Interviewer: How does an antibody grip a surface where oily side chains sit among amides, charges and exposed backbone? That is the problem posed by this transcription regulator from Lactobacillales.

The target sequence: MNQQKRLLKIMEELKKKKSLSLRDIIELTNSSRDTARRDTIKLSDNNLVVRNYGGISLVNSFNKIDGYLDRTNNMTQIKKN

The starting antibody Fv: VH: QVQLVQSGAEVKKPGSSVKVSCKASGGTLAIYIISWVRQAPGQGLEWMGWILSVLGAPNYAQKFQGRVIITADESSNTAYMELNSLKSEDTAVYYCAKSQNYSTDEYPKELVVALLIWGQGTMVTVSS VL: DIVLTQTPLSLPVSLGDQASISCRSSQSLVNSNGNNVLHWYLQKPGQSPKLLIYKASSRLSGVPDRFSGSGSGTDFTLKISRVEAEDLGVYFCSQSLQGVIFTFGAGTKLELK

The predicted pose of the binder on its target:
Amino acid sequence: MNQQKRLLKIMEELKKKKSLSLRDIIELTNSSRDTARRDTIKLSDNNLVVRNYGGISLVNSFNKIDGYLDRTNNMTQIKKN
Amino acid sequence: QVQLVQSGAEVKKPGSSVKVSCKASGGTLAIYIISWVRQAPGQGLEWMGWILSVLGAPNYAQKFQGRVIITADESSNTAYMELNSLKSEDTAVYYCAKSQNYSTDEYPKELVVALLIWGQGTMVTVSS
Amino acid sequence: DIVLTQTPLSLPVSLGDQASISCRSSQSLVNSNGNNVLHWYLQKPGQSPKLLIYKASSRLSGVPDRFSGSGSGTDFTLKISRVEAEDLGVYFCSQSLQGVIFTFGAGTKLELK
Repeated sequence: MNQQKRLLKIMEELKKKKSLSLRDIIELTNSSRDTARRDTIKLSDNNLVVRNYGGISLVNSFNKIDGYLDRTNNMTQIKKN
Repeated sequence: QVQLVQSGAEVKKPGSSVKVSCKASGGTLAIYIISWVRQAPGQGLEWMGWILSVLGAPNYAQKFQGRVIITADESSNTAYMELNSLKSEDTAVYYCAKSQNYSTDEYPKELVVALLIWGQGTMVTVSS
Repeated sequence: DIVLTQTPLSLPVSLGDQASISCRSSQSLVNSNGNNVLHWYLQKPGQSPKLLIYKASSRLSGVPDRFSGSGSGTDFTLKISRVEAEDLGVYFCSQSLQGVIFTFGAGTKLELK
């Protein structure tokens, strides 16, 4: 499975669970620890994902990040028809 | 090595629509934050909206709400920007751009996003 | 809406001159981490904009050290210590304090006298 397919699979699961450990990602993508770590860095650099001490979290499920997704979603709702 | 290649120049009449494509190579567009920015001749830059299609619907600048539609097609690795009800003041170069997050590991962790990878631009001319 | 005001709008120089470009924000651009979410781009004639400096003062890889960004809060400056021909073009400041929502300054055209 190439990196692109792994990243999509990780994101689909992260949408459901809001947080994934590194072991969850290794199991999900059937990859090495090094590969899973590189995938998490790629997501945090390019997406609304943050790294933490055991894996990754989607920004709005982390509670420590001051409402980035809510601010973005609120802008969308404010701008609706 | 992500690259963004846009569709070619277009000439349109007032009241019509234009749809500009932005194809990504060297990465998976669906996980990228893609913004659309336009520049009227001799003018500055104007942000139009963004999409992160894997997470949900696009987001639009207030000025363009109701006229712009931003979409992405994962199978072709291509983003699209459609602008409706064109007017002469919509004559501009339209850019797609991929965001890069420059946040630190400090808490609370916040996004610090800049536009790192730009397409070559698509000239759209609206004239009667 | 956060408004960015750039001065000057046109900056005629000779090669080798020092250049200084100001960007003033209608609101503080400091986020809760203490970072200034202000960026600088250069657009050369006929080209797409290119990122030069992010977070007010961090040079992108490959950007010469003659470029330096400074300032905090509402007042920011881009300096070029010795202008070269490849530095000519339009410089834009930009903010993204609210994540992926951008506004831009009107631009400063760096051009030969």

Designer: It has to cover the oily parts while giving buried polar groups hydrogen-bond partners. All structures and outcomes here are computed, not measured. Numbering runs sequentially along each chain, without an antibody scheme.

Interviewer: Take heavy-chain Ala57 to Ser and Leu111 to Asn. Ala57, in CDR-H2, has no steady contact; Leu111, in CDR-H3, rests against target Leu48. Where does this variant land relative to the start?

Designer: Above it in predicted binding, so it becomes the running best. The pose shifts, Ser57 stays clear, and Asn111 grazes target Asn47, Val49, Val50 and Val59. An amide may suit the nearby backbone, though either mutation could be responsible.

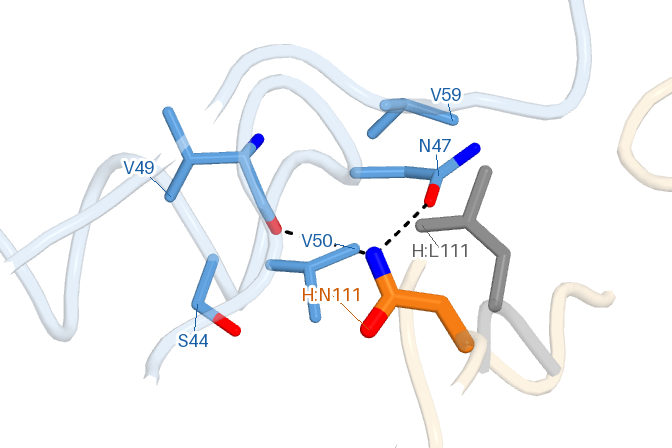
Heavy-chain Leu111 to Asn near target Asn47, Val49 and Val50, with the old side chain gray, the new one orange and target residues blue. Only one of the repeated predictions is pictured each time, with dashes for its possible hydrogen bonds; the text follows the consensus of the predictions, so the two can differ.

Interviewer: In CDR-H2, heavy-chain Trp50 lies against target Phe62, while heavy-chain Val54 contacts target Met11 and hydrogen-bonds through its backbone to target Lys15. Any binding penalty from Trp50 to Met with Val54 to Arg?

Designer: Yes, a large predicted penalty. In a shifted pose, Arg54 meets target Leu8 and Met11 and forms a salt bridge with target Glu12, but Met50 has no steady contact. Lost aromatic packing may outweigh the new charge pair.

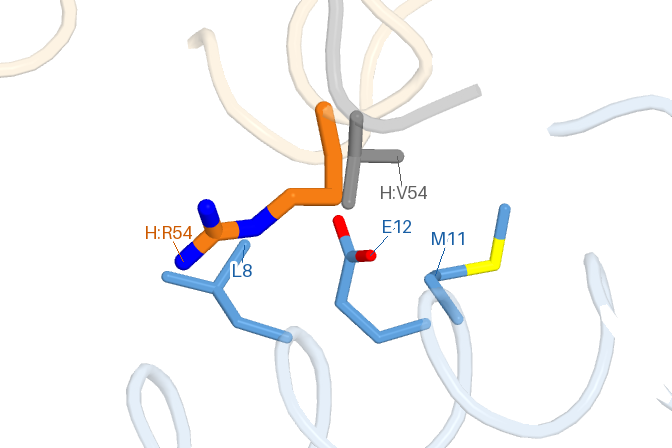
Heavy-chain Val54 to Arg beside target Leu8, Met11 and Glu12.

Interviewer: Heavy-chain Pro108 lacks steady contact, and light-chain Gly99, in CDR-L3, brushes target Ser61. True or false: Pro108 to Asn with Gly99 to Tyr would outperform the running best.

Designer: False, it is predicted to underperform badly. Tyr99 covers target Ser61 and Ile65, Asn108 skims target Val50, and heavy-chain Asn59 reaches target Leu69. However, heavy-chain Leu52 leaves target Leu48, perhaps a more valuable contact.

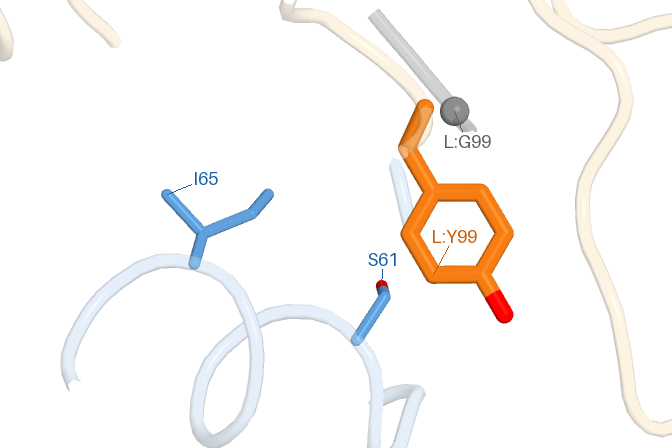
Light-chain Gly99 to Tyr beside target Ser61 and Ile65.

Interviewer: Heavy-chain Asn101, in CDR-H3, sits against target Asp45, their backbones hydrogen-bonded; heavy-chain Asn111 has only its glancing contacts. Does Asn101 to His with Asn111 to Ser reduce the hold?

Designer: Yes, the predicted hold is greatly reduced. No reliable pose emerges, so contacts cannot apportion the blame.

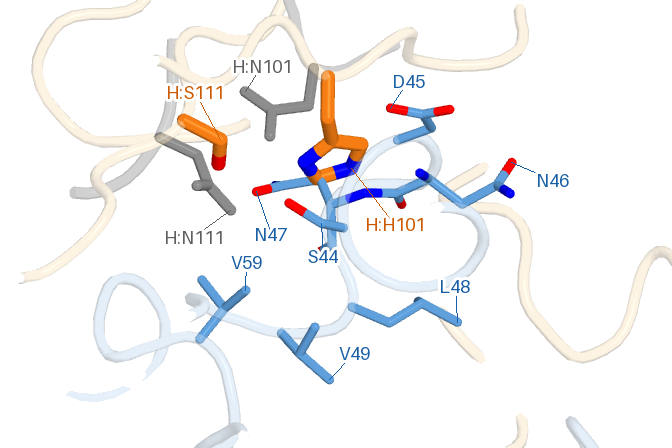
Heavy-chain Asn101 to His and Asn111 to Ser, overlaid on the earlier pose near target Asp45, Asn47 and Val49.

Interviewer: Heavy-chain Ile31, in CDR-H1, leans on target Leu7. Where does Ile31 to Leu land when paired with heavy-chain Asn101 to Tyr, at that same contact with target Asp45?

Designer: Far below the running best in the predictions, again without a trustworthy pose. Both such variants replace Asn101, which makes that change a suspect.

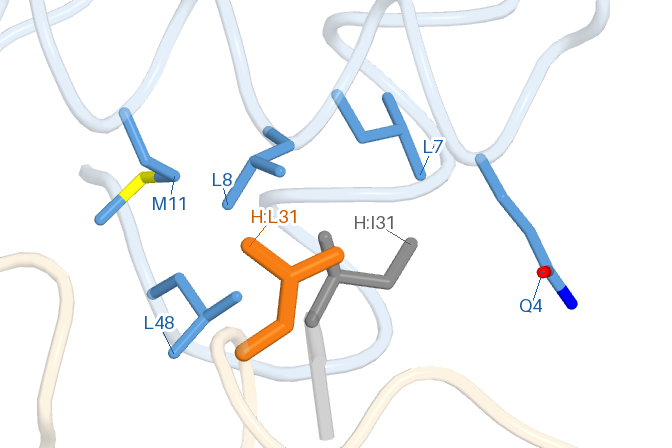
Heavy-chain Ile31 to Leu near target Gln4, Leu7 and Leu8.

Interviewer: Any penalty from heavy-chain Asn111 to Tyr alone, where the amide grazes target Asn47 and nearby valines?

Designer: Yes, a predicted penalty. The pose shifts as Tyr111 presses against target Asn47, Leu48 and Val49 and hydrogen-bonds to the target backbone at Asn47, Val49 and Val50. Accommodating the ring may cost more than those contacts repay.

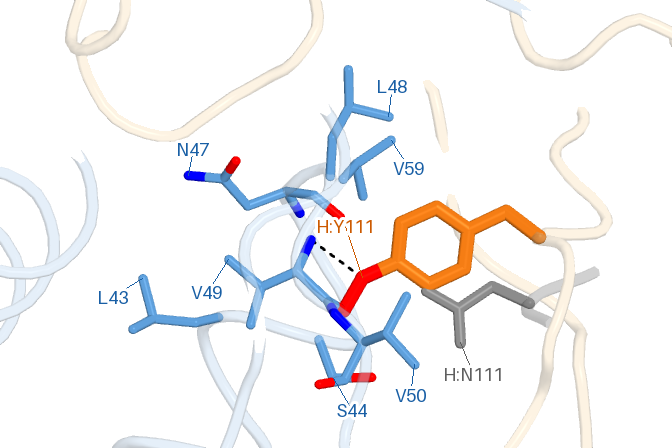
Heavy-chain Asn111 to Tyr beside target Asn47, Leu48, Val49 and Val50.

Interviewer: Heavy-chain Ser99, in CDR-H3, has no steady partner. True or false: Ser99 to Ala, with the lightly touching heavy-chain Asn111 back to Leu, would outperform the running best.

Designer: False, it is expected to underperform. The pose shifts, Ala99 brushes target Asp45 and Asn46, and both Leu111 and heavy-chain Trp50 settle on target Leu48. This fits a preference for asparagine at 111 without isolating it.

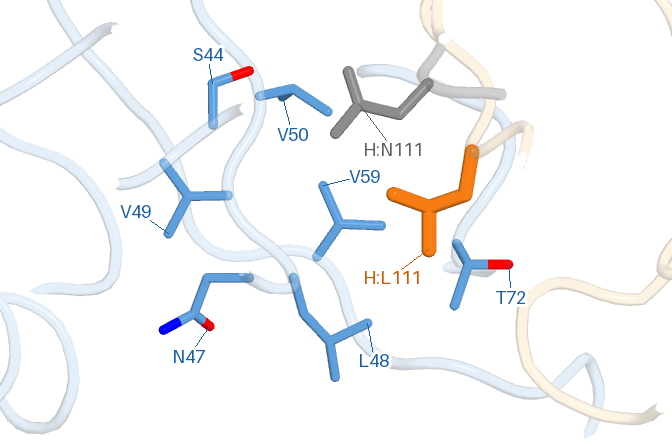
Heavy-chain Asn111 to Leu near target Asn47, Leu48 and Val49.

Interviewer: Does heavy-chain Val54 to Thr, at the contact with target Met11 and Lys15, reduce the hold?

Designer: No, the modelled hold is about the same, and valine stays. Thr54 loses the packing against target Met11 but keeps the backbone bond to target Lys15. Its similar branched shape may be enough.

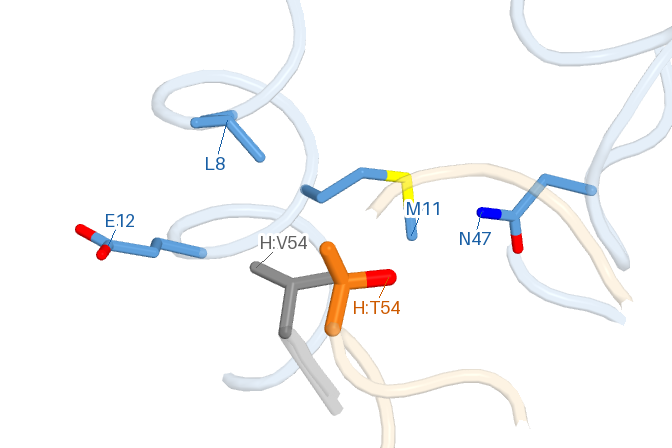
Heavy-chain Val54 to Thr near target Leu8, Met11 and Glu12.

Interviewer: Where does heavy-chain Ser99 to Val land, given that the serine makes no steady contact?

Designer: Above the running best in predicted binding, so it is carried forward. Val99 only grazes target Asn47, but the pose shifts. Heavy-chain Thr28 hydrogen-bonds to target Gln4, and heavy-chain Ile31 and Ile33 reach target Lys42 and Phe62, respectively. Heavy-chain Val54 loses its bond to target Lys15, and heavy-chain Leu55 leaves target Leu58. The benefit probably comes indirectly, from reseating the loops.

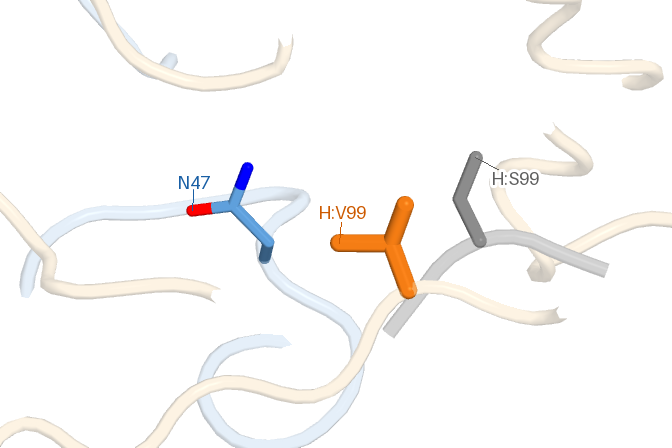
Heavy-chain Ser99 to Val beside target Asn47.

Interviewer: Heavy-chain Asn101 now nestles among target Ser44, Asp45 and Asn47, hydrogen-bonding to the first two. Any penalty from Asn101 to Asp?

Designer: Yes, a severe predicted penalty, with no dependable pose. Aspartate is nearly the same size, but its side chain cannot donate hydrogen bonds, and its charge may repel target Asp45.

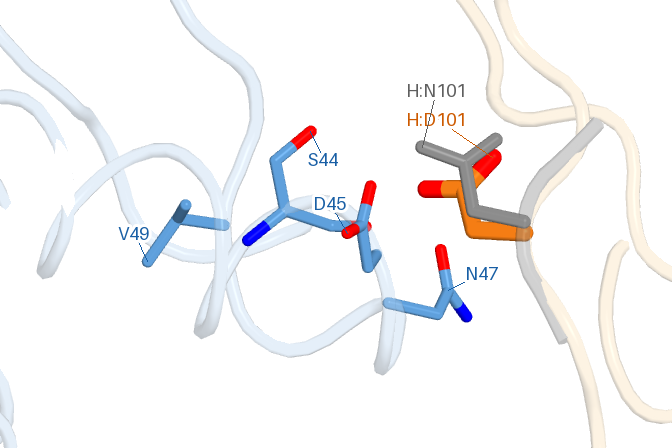
Heavy-chain Asn101 to Asp, overlaid on the earlier pose near target Ser44, Asp45 and Asn47.

Interviewer: Heavy-chain Pro58, in CDR-H2, skims target Tyr68; heavy-chain Tyr102, in CDR-H3, has no steady contact. True or false: Pro58 to Thr with Tyr102 to Leu would outperform the running best.

Designer: True, by a wide predicted margin, and both are kept. Neither new residue steadily touches the target. Yet heavy-chain Glu106 gains a salt bridge with target Arg51 and heavy-chain Val54 regains its bond to target Lys15, while heavy-chain Ile31 leaves target Leu7 and Lys42. Altered loop shape is a plausible cause, though neither mutation can be credited alone.

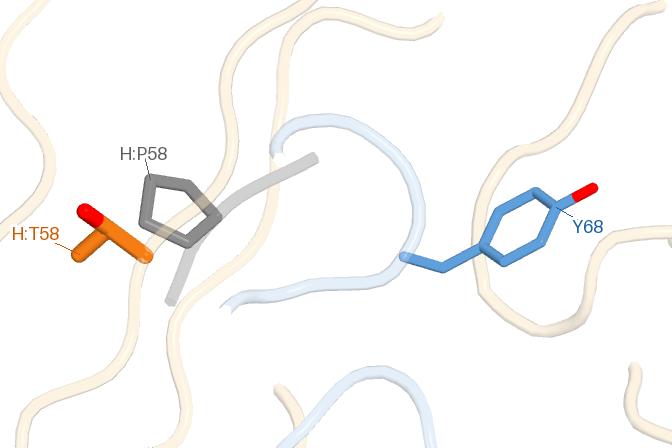
Heavy-chain Pro58 to Thr near target Tyr68.

Interviewer: In CDR-H1, heavy-chain Ala30 brushes target Leu8, and heavy-chain Tyr32 rests on target Asn46. Does Ala30 to Ser with Tyr32 to Leu reduce the hold?

Designer: No, the computed hold is essentially unaffected, and neither is adopted. Ser30 still brushes target Leu8, while Leu32 only skims target Asn46. Heavy-chain Ile31 may compensate, gaining contact with target Leu7 and Leu8 and a backbone hydrogen bond to target Asn46.

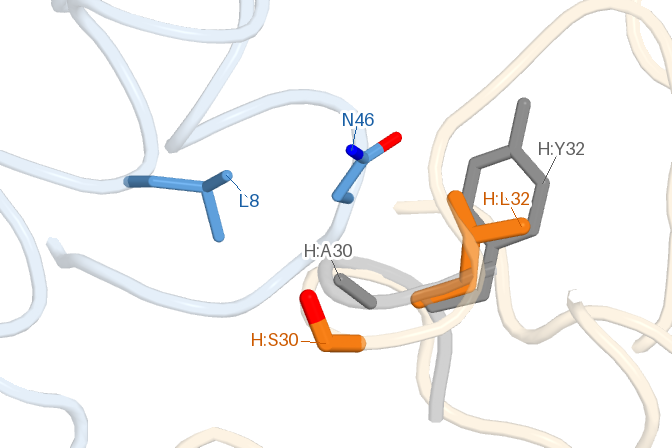
Heavy-chain Tyr32 to Leu and Ala30 to Ser near target Asn46 and Leu8.

Interviewer: In CDR-L3, light-chain Gln98 has no steady partner, and light-chain Val100 grazes target Asn47 and Ser61. Where does Gln98 to Arg with Val100 to Ile land?

Designer: On par in the predictions, so the running best stands. Arg98 stays clear and Ile100 meets target Phe62, but the shifted pose loses the bond from heavy-chain Val54 to target Lys15. Gain and loss may cancel.

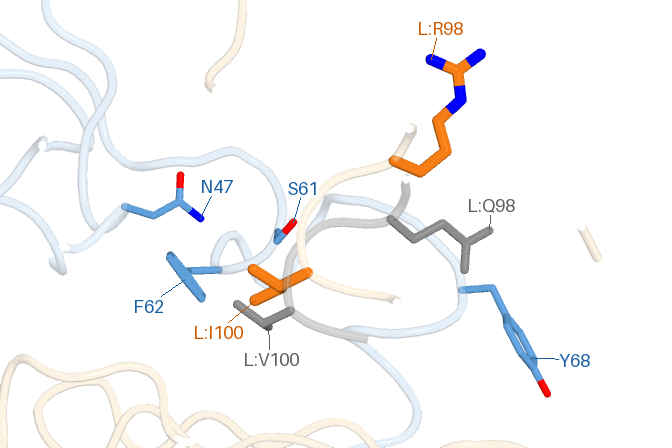
Light-chain Val100 to Ile and Gln98 to Arg near target Asn47, Ser61 and Phe62.

Interviewer: Any penalty from heavy-chain Asn101 to Tyr by itself, replacing the residue bonded to target Ser44 and Asp45?

Designer: Yes, a large one is predicted. The antibody adopts a different pose, with Tyr101 against target Asn46 and Asn47 and those hydrogen bonds gone. The ring probably cannot reproduce the amide's fit.

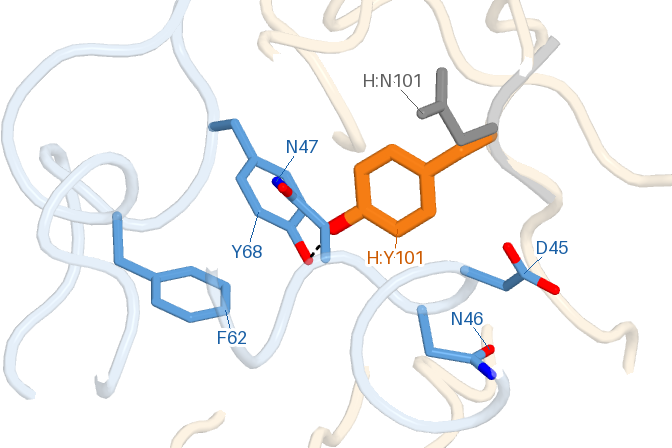
Heavy-chain Asn101 to Tyr near target Asp45, Asn46 and Asn47, with the old binder overlaid on the new pose.

Interviewer: Heavy-chain Val54 now contacts target Leu8, Met11 and Lys15, and heavy-chain Pro108 skims target Val50 and Arg51. True or false: Val54 to Asn with Pro108 to Asp would outperform the running best.

Designer: False, it is predicted to fall far short. The pose shifts, and Asn54 retains only target Met11. Asp108 keeps the glancing contacts, but neighbouring heavy-chain Tyr107 comes off target Arg51. A poorer fit at 54 or a CDR-H3 loosened by losing proline could explain it.

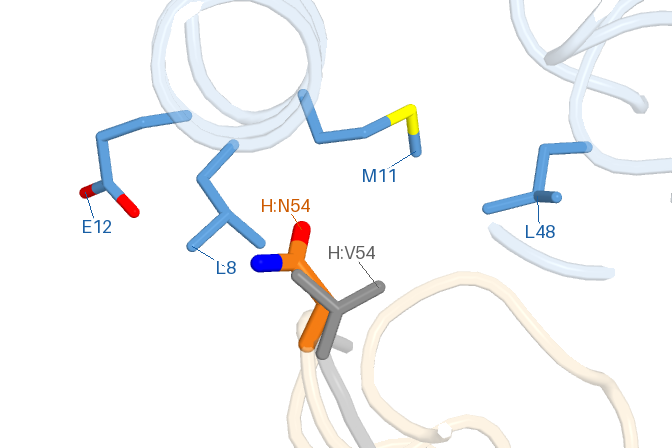
Heavy-chain Val54 to Asn near target Leu8 and Met11.

Interviewer: Which design is best overall?

Designer: The one combining heavy-chain Ala57 to Ser, Pro58 to Thr, Ser99 to Val, Tyr102 to Leu and Leu111 to Asn. Its predicted binding is far better than the start's, with a confidently modelled interface.

Its sequence: VH: QVQLVQSGAEVKKPGSSVKVSCKASGGTLAIYIISWVRQAPGQGLEWMGWILSVLGSTNYAQKFQGRVIITADESSNTAYMELNSLKSEDTAVYYCAKVQNLSTDEYPKENVVALLIWGQGTMVTVSS VL: DIVLTQTPLSLPVSLGDQASISCRSSQSLVNSNGNNVLHWYLQKPGQSPKLLIYKASSRLSGVPDRFSGSGSGTDFTLKISRVEAEDLGVYFCSQSLQGVIFTFGAGTKLELK

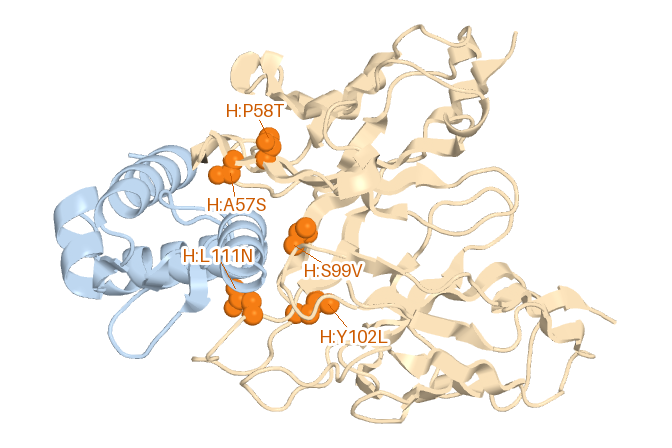
The final complex, with the target pale blue, the binder pale orange and side chains that differ from the start as orange spheres.

Interviewer: What does this target want from a binder?

Designer: The predictions favor a heavy-chain interface with an oily part and a polar part. Heavy-chain Ile31, Ile33, Trp50 and Leu52 cover target Leu48 and Phe62, while heavy-chain Val54 and Leu55 meet the helix around target Met11. A small branched side chain, valine or threonine, suits position 54.

On the polar side, they favor a neutral amide at heavy-chain 101, against target Ser44 and Asp45, and another at heavy-chain 111, which ends up hydrogen-bonded to target Asn47 and the backbone of target Val49. Heavy-chain Lys98 and Gln100 bond to target Asn46 and Asp45, and heavy-chain Glu106 and Tyr107 engage target Arg51. Heavy-chain Val99 and the Thr58 and Leu102 pair appear to help indirectly.

They disfavor aspartate or tyrosine at heavy-chain 101 and tyrosine at heavy-chain 111. Replacing heavy-chain Trp50 or Pro108 also looks risky, though only paired mutations suggest so. Avoid adding bulk merely to gain contacts, since variants that gain them can still lose predicted binding.